Interviewer: The target is pyridoxal 5'-phosphate synthase subunit PdxT.

Target sequence: MRIAILALQGAFAEHRQTLQKMGIETFLVRNLSDWRQPKDGLVIPGGESTTMMRLVRDLGLYEPIRRDIIDGLPTFGTCAGLIMLDGEHLGTMSIDVRRNAYGRQLGSFVTRAEMRGVGKVSMVFIRAPYINKVGKDCEALAIVDGHIVAARQGDQLVTSFHPELSDETAVHQYFIDMCQDRAKRK

Starting binder: NNNMTPAERQAKIKELRVELAEIKAFKAQQIAILKATTSKKDARLDRKIIRVYSDMIAMVESYIAYLQ

Computed backbone of the complex, before any changes:
Amino acid sequence: MRIAILALQGAFAEHRQTLQKMGIETFLVRNLSDWRQPKDGLVIPGGESTTMMRLVRDLGLYEPIRRDIIDGLPTFGTCAGLIMLDGEHLGTMSIDVRRNAYGRQLGSFVTRAEMRGVGKVSMVFIRAPYINKVGKDCEALAIVDGHIVAARQGDQLVTSFHPELSDETAVHQYFIDMCQDRAKRK
Amino acid sequence: NNNMTPAERQAKIKELRVELAEIKAFKAQQIAILKATTSKKDARLDRKIIRVYSDMIAMVESYIAYLQ
């Protein structure tokens, strides 16, 4: 099992550390040559989505990544990575996203809440987006304060929060199980 | 970048500067929270959050520099 982590800028190290604790091999993607390696899944970490999209386009990664996700590459987007999957960016998930929704009133906060298929998990929100509504093929997995903060569409998983910043691995394990199930169907 | 008019580029820079100021304010707020934090576990998390804000600031600053 090898998981690609998009590492253009931003907080990818904690995702790598979490997956390493779980015994999962990872590699960083900083350019198209890195992307061409065999992979069983993709993690898109948090960061700043406008800048991340500029880099993805400038480095020639936009179409290769988008095509592989559409072709069924399991993908996990956290925070800005959630924004990256919406219709205005990579366009692979049917989610209506509100960017930086907690910005003026809430910079960051931490809570514990239920995530469907995972259980209660610690949720670290940092300038977090939320999902206003999901499309027909997309399922909301967690709701906090009336907002959708986790969703799944096929083999695409997103969270508004940063599961990689807690000491827990349950959300990453849910994603690895998705990758393993996809490999069985291939 | 190559596909922006000068007016579009300046508008993007202005938008990015507003976003940068907001992120910097939240980073400063988180630093104040860290200074008041007595729990070792909470302080460790506070430092991680501050690093995320710092990474966001660096990303936005690099994009502004690219557009200039």

Designer: All structures and binding effects here are predicted from modelled interfaces, not measured.

Interviewer: The first design is E22H+K48W. In the binder, E22 on helix 1 forms a salt bridge with target R127, and K48 on helix 2 rests against target L165. What happens?

Designer: The predicted loss is large, so the start remains the running best. The binder cannot be placed reliably, leaving its new contacts unknown. Losing the bridge may matter, but neither substitution can be blamed alone.

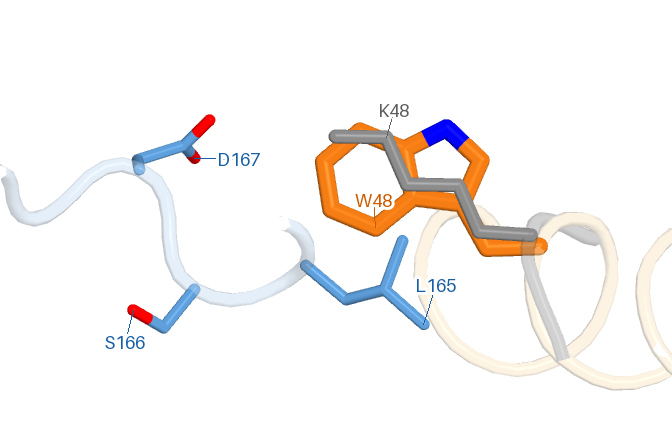
K48W near target L165, S166 and D167, with the old side chain gray, the new one orange and target residues blue. Each close-up shows one of several predicted models, with close polar atoms joined by dashes; the description keeps to bonds found in a majority of the models.

Interviewer: What about Y53H+M59W, both on helix 2? Y53 hydrogen-bonds to the target's G107 backbone and touches its I126 and R127. M59 sits among target Q9, G47, E48, T51 and M52.

Designer: It ranks far lower, again without a trustworthy placement. Tryptophan may be too bulky, or histidine too short to replace tyrosine.

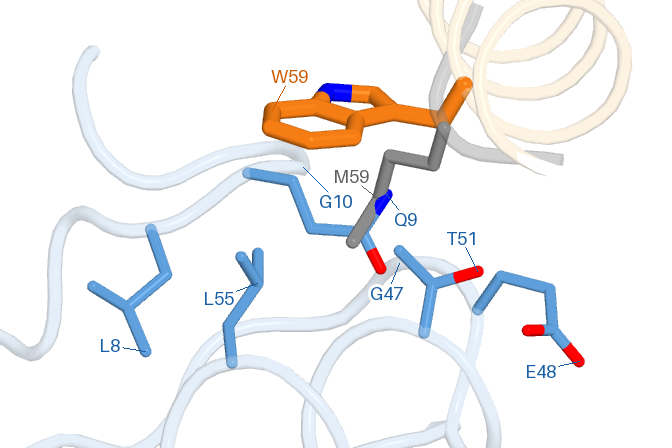
M59W among target Q9, G47, E48 and T51.

Interviewer: And M59N alone, in that same pocket?

Designer: Predicted affinity falls. Asparagine only grazes target Q9, and binder V60 loses contact with target E48. A short polar side chain probably leaves the pocket underfilled.

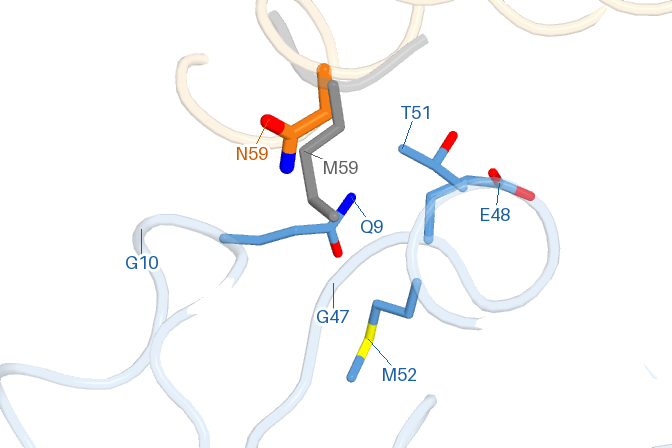
M59N with target Q9, G47, E48, T51 and M52.

Interviewer: Take E19K+R51K. On helix 1, E19 pairs with target R127 but lies against the target's similarly charged E48. On helix 2, R51 pairs with target E14.

Designer: This is predicted to stabilize the complex and becomes the running best. K19 forms a salt bridge with target E48 and a hydrogen bond to T50, despite the target's positive R99 nearby. K51 keeps the existing bridge. Turning repulsion into attraction at position 19 is a plausible explanation, though neither substitution is isolated.

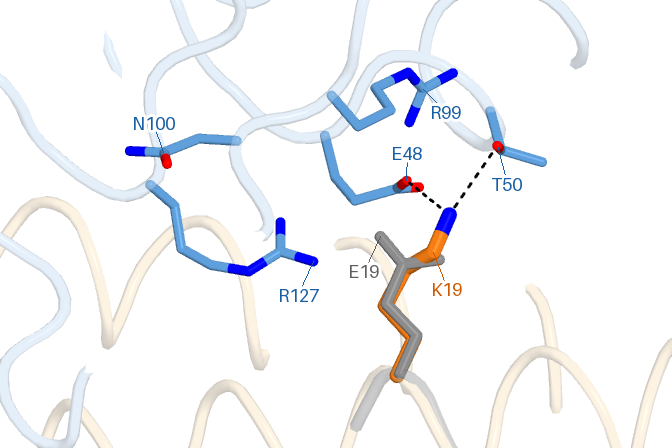
E19K beside target E48, T50, R99 and R127.

Interviewer: How does M56A fare? This helix 2 methionine lies against target G47.

Designer: It is predicted to be harmless, but is not carried forward. Alanine makes no lasting target contact, suggesting that methionine's contact contributes little.

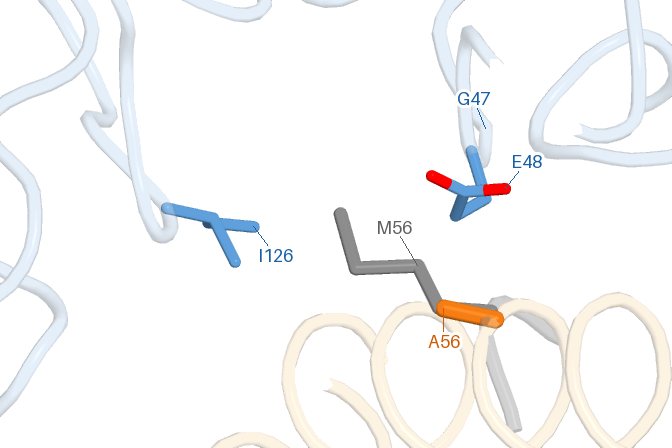
M56A near target G47, E48 and I126.

Interviewer: And V52L, where helix 2 meets target I126?

Designer: That ranks lower. Leucine keeps the contact and reaches target G10, but binder I49 loses target V124. The extra bulk may disturb neighboring packing.

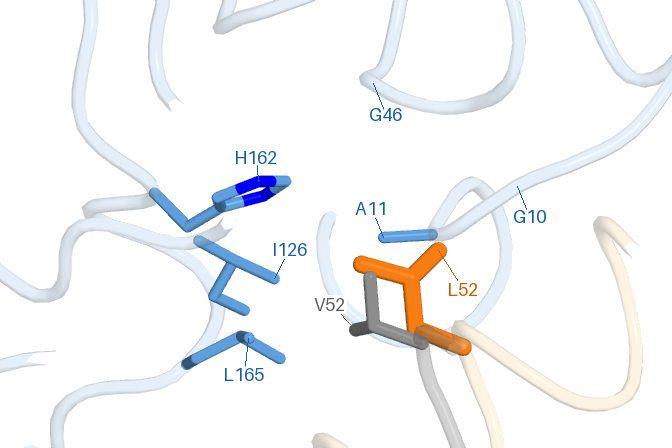
V52L with target G10, I126, H162 and L165.

Interviewer: F26L replaces a helix 1 ring that touches target L106, G107 and R127. What follows?

Designer: Predicted affinity holds about level, and F26 stays. Leucine still touches target G107 and R127. Binder I49 gains target S108, while binder Y53 loses target R127. The ring appears dispensable.

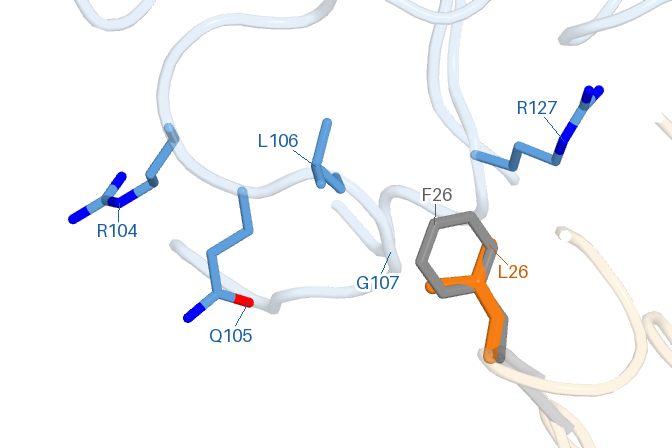
F26L beside target L106, G107 and R127.

Interviewer: What of Q29L? This helix 1 glutamine hydrogen-bonds to the target's Q105 backbone and leans on its L106.

Designer: It is predicted to be harmful. Leucine preserves the packing, but its side chain cannot hydrogen-bond, which probably explains the cost.

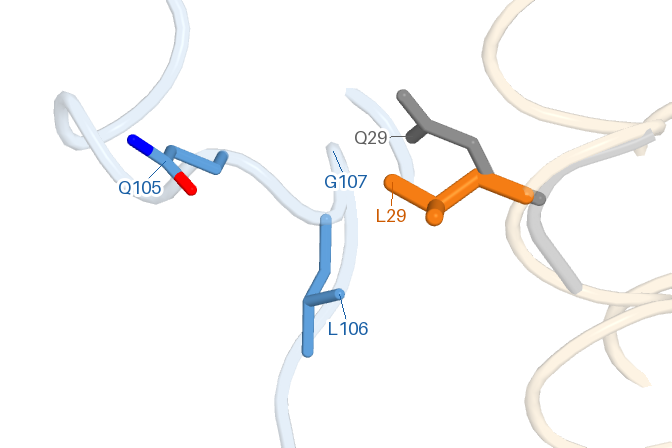
Q29L near target Q105, L106 and G107.

Interviewer: K19R+Q29I changes that glutamine along with the lysine that engages target E48 and T50. How does it compare?

Designer: It ranks far below the running best. R19 keeps those contacts but sits near the target's positive R127 as well as R99. I29 hardly reaches target L106. Binder V52 gains target L165, and binder Y63 loses target T50. Added repulsion and the missing glutamine hydrogen bond could both contribute.

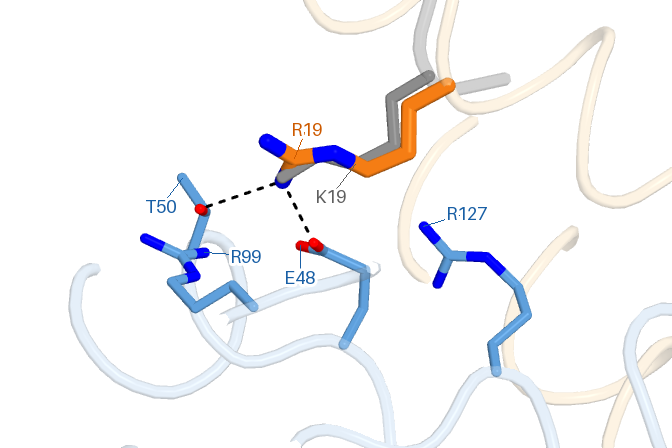
K19R among target E48, T50, R99 and R127.

Interviewer: And Q30E, where helix 1 hydrogen-bonds to target S108?

Designer: The ranking is about unchanged, so Q30 remains. Glutamate keeps the hydrogen bond, which may be enough here, although binder Y53 loses contact with target R127.

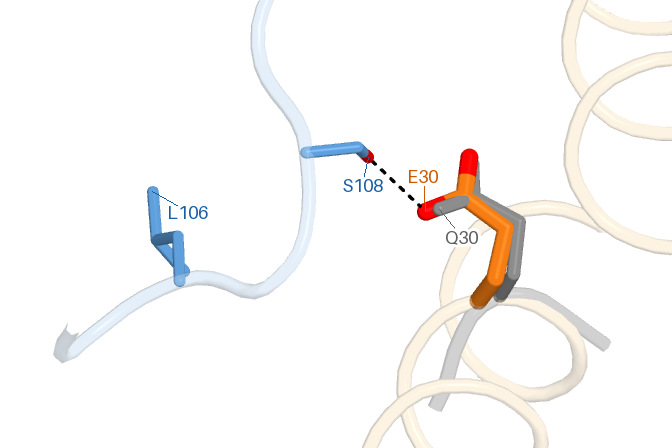
Q30E beside target L106 and S108.

Interviewer: F26D returns to the ring against target L106, G107 and R127. What does aspartate do?

Designer: It brings a predicted gain and joins the running best. D26 forms a salt bridge with target R127. Since leucine makes little difference here, the benefit probably comes from complementary charge more than from removing the ring.

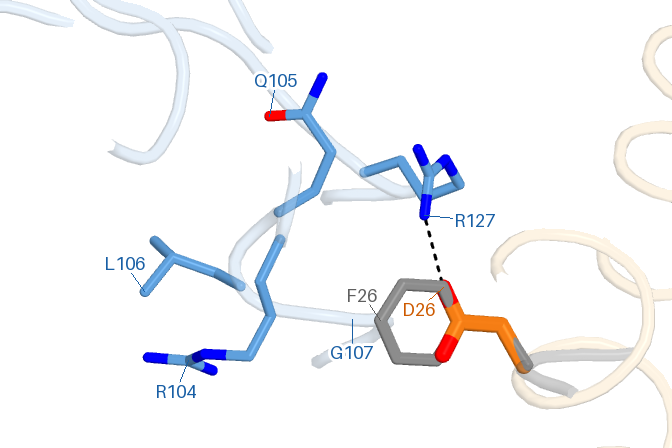
F26D with target L106, G107 and R127.

Interviewer: What about Y63E? This helix 2 tyrosine lies across target T50, T51 and R54.

Designer: It is predicted to be roughly neutral and is not kept. E63 touches target T50 and forms a salt bridge with target R54. Binder L45 gains target L165, and the binder's M59 backbone hydrogen-bonds to target T51, but binder K19 loses its bond to T50. These changes may cancel out.

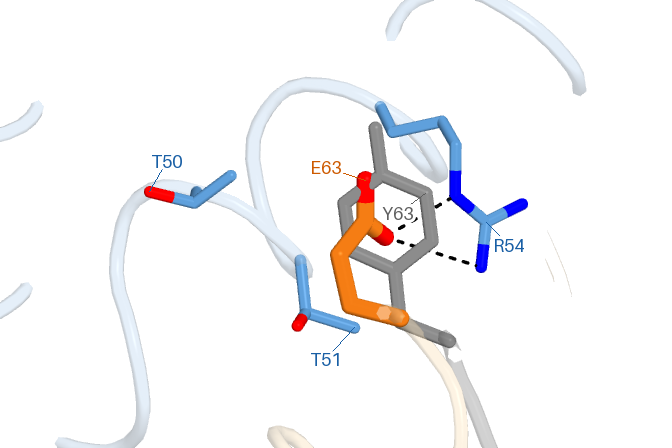
Y63E near target T50, T51 and R54.

Interviewer: Next door, S62 hydrogen-bonds to target Q9. How does S62L do?

Designer: It is predicted to destabilize the complex. Leucine finds no consistent partner, so it seems to give up a hydrogen bond for nothing in return.

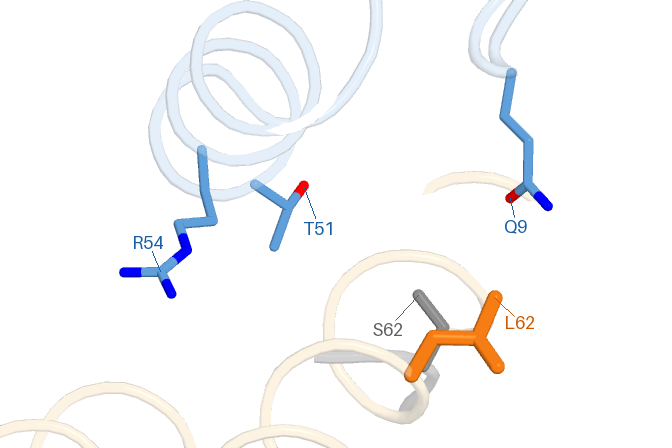
S62L with target Q9, T51 and R54.

Interviewer: And L45A, where helix 2 rests on target V124?

Designer: Predicted affinity drops. Alanine has no persistent target contact and is probably too short to cover this hydrophobic patch of strand.

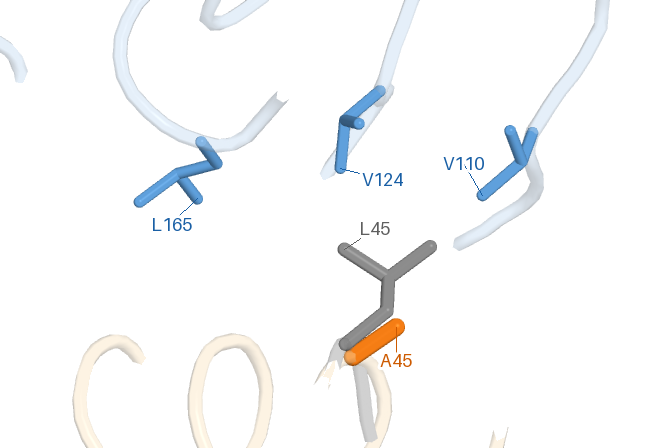
L45A near target V110, V124 and L165.

Interviewer: I23K changes a helix 1 isoleucine lying against target R127. What is the result?

Designer: A large predicted loss. K23 only brushes target E48, binder K19 loses its packing there, and binder Y53 loses target R127. A positive charge likely suits this spot beside arginine poorly, unsettling its neighbors too.

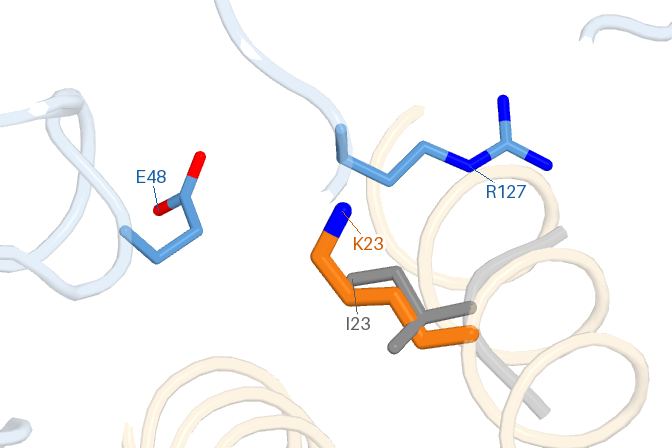
I23K beside target E48 and R127.

Interviewer: Consider Q30M+D55P. Q30 hydrogen-bonds to target S108, while D55 on helix 2 touches target G10.

Designer: Predicted affinity falls sharply. M30 scarcely meets target S108, P55 still touches target G10, and binder K48 gains a salt bridge with target D167. Proline may distort the helix, and the lost hydrogen bond may add to the cost, but their shares are unknown.

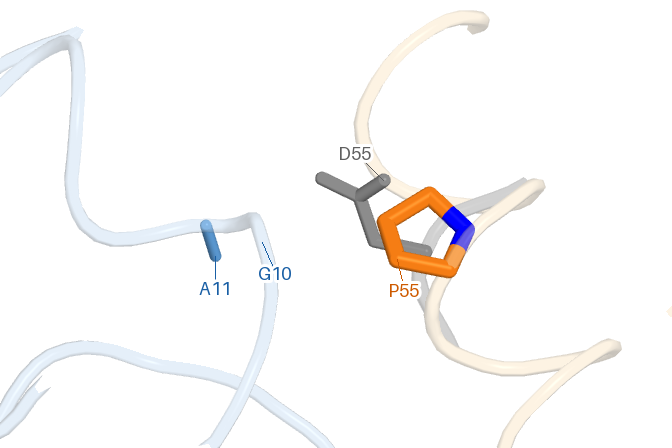
D55P near target G10 and A11.

Interviewer: And D55I alone, at that same contact with target G10?

Designer: It ranks higher and becomes the running best. Isoleucine touches both G10 and A11 of the target. These small, uncharged loop residues probably favor a nonpolar partner, and isoleucine, unlike proline, retains the backbone hydrogen bond that a helix uses.

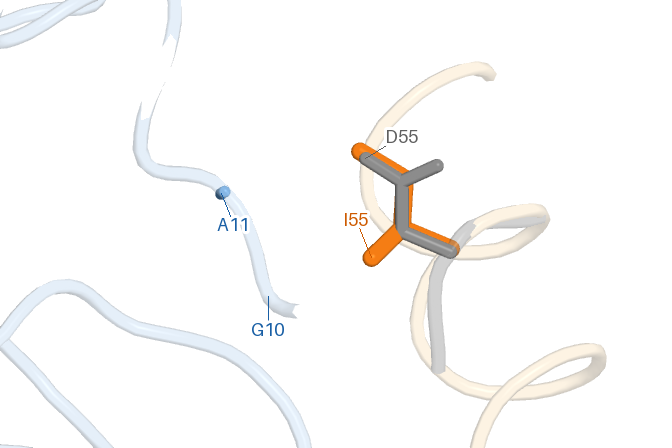
D55I near target G10 and A11.

Interviewer: Which design is best overall?

Designer: The one carrying E19K+F26D+R51K+D55I. It ranks far above the start, and its interface is modelled with confidence.

Final binder: NNNMTPAERQAKIKELRVKLAEIKADKAQQIAILKATTSKKDARLDRKIIKVYSIMIAMVESYIAYLQ

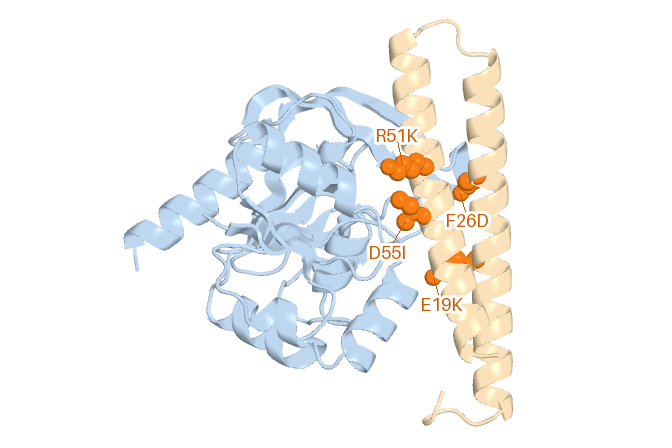
The whole final complex, with the target pale blue, the binder pale orange and side chains that differ from the start as orange spheres.

Interviewer: So what does this target want from a binder?

Designer: On helix 1, the predictions favor matched charges: lysine at 19 facing target E48, and acidic residues at 22 and 26 around target R127, with nonpolar I23 alongside. The evidence for 19 and 22 comes only from paired substitutions.

On helix 2, they favor well-fitted hydrophobic side chains. Binder L45, I49, V52 and Y53 cover the target's V124 and I126, I55 meets its G10 and A11, and M59 fills the pocket by its Q9 and E48. They also favor hydrogen-bonding side chains at binder positions 29, 62 and probably 30. Positions 56 and 63 look more tolerant.

They disfavor lysine at 23, extra bulk at 52, shortening 45 or 59, and trading the hydrogen bonds at 29 or 62 for leucine. Proline within helix 2 is suspect too, though it never appears alone.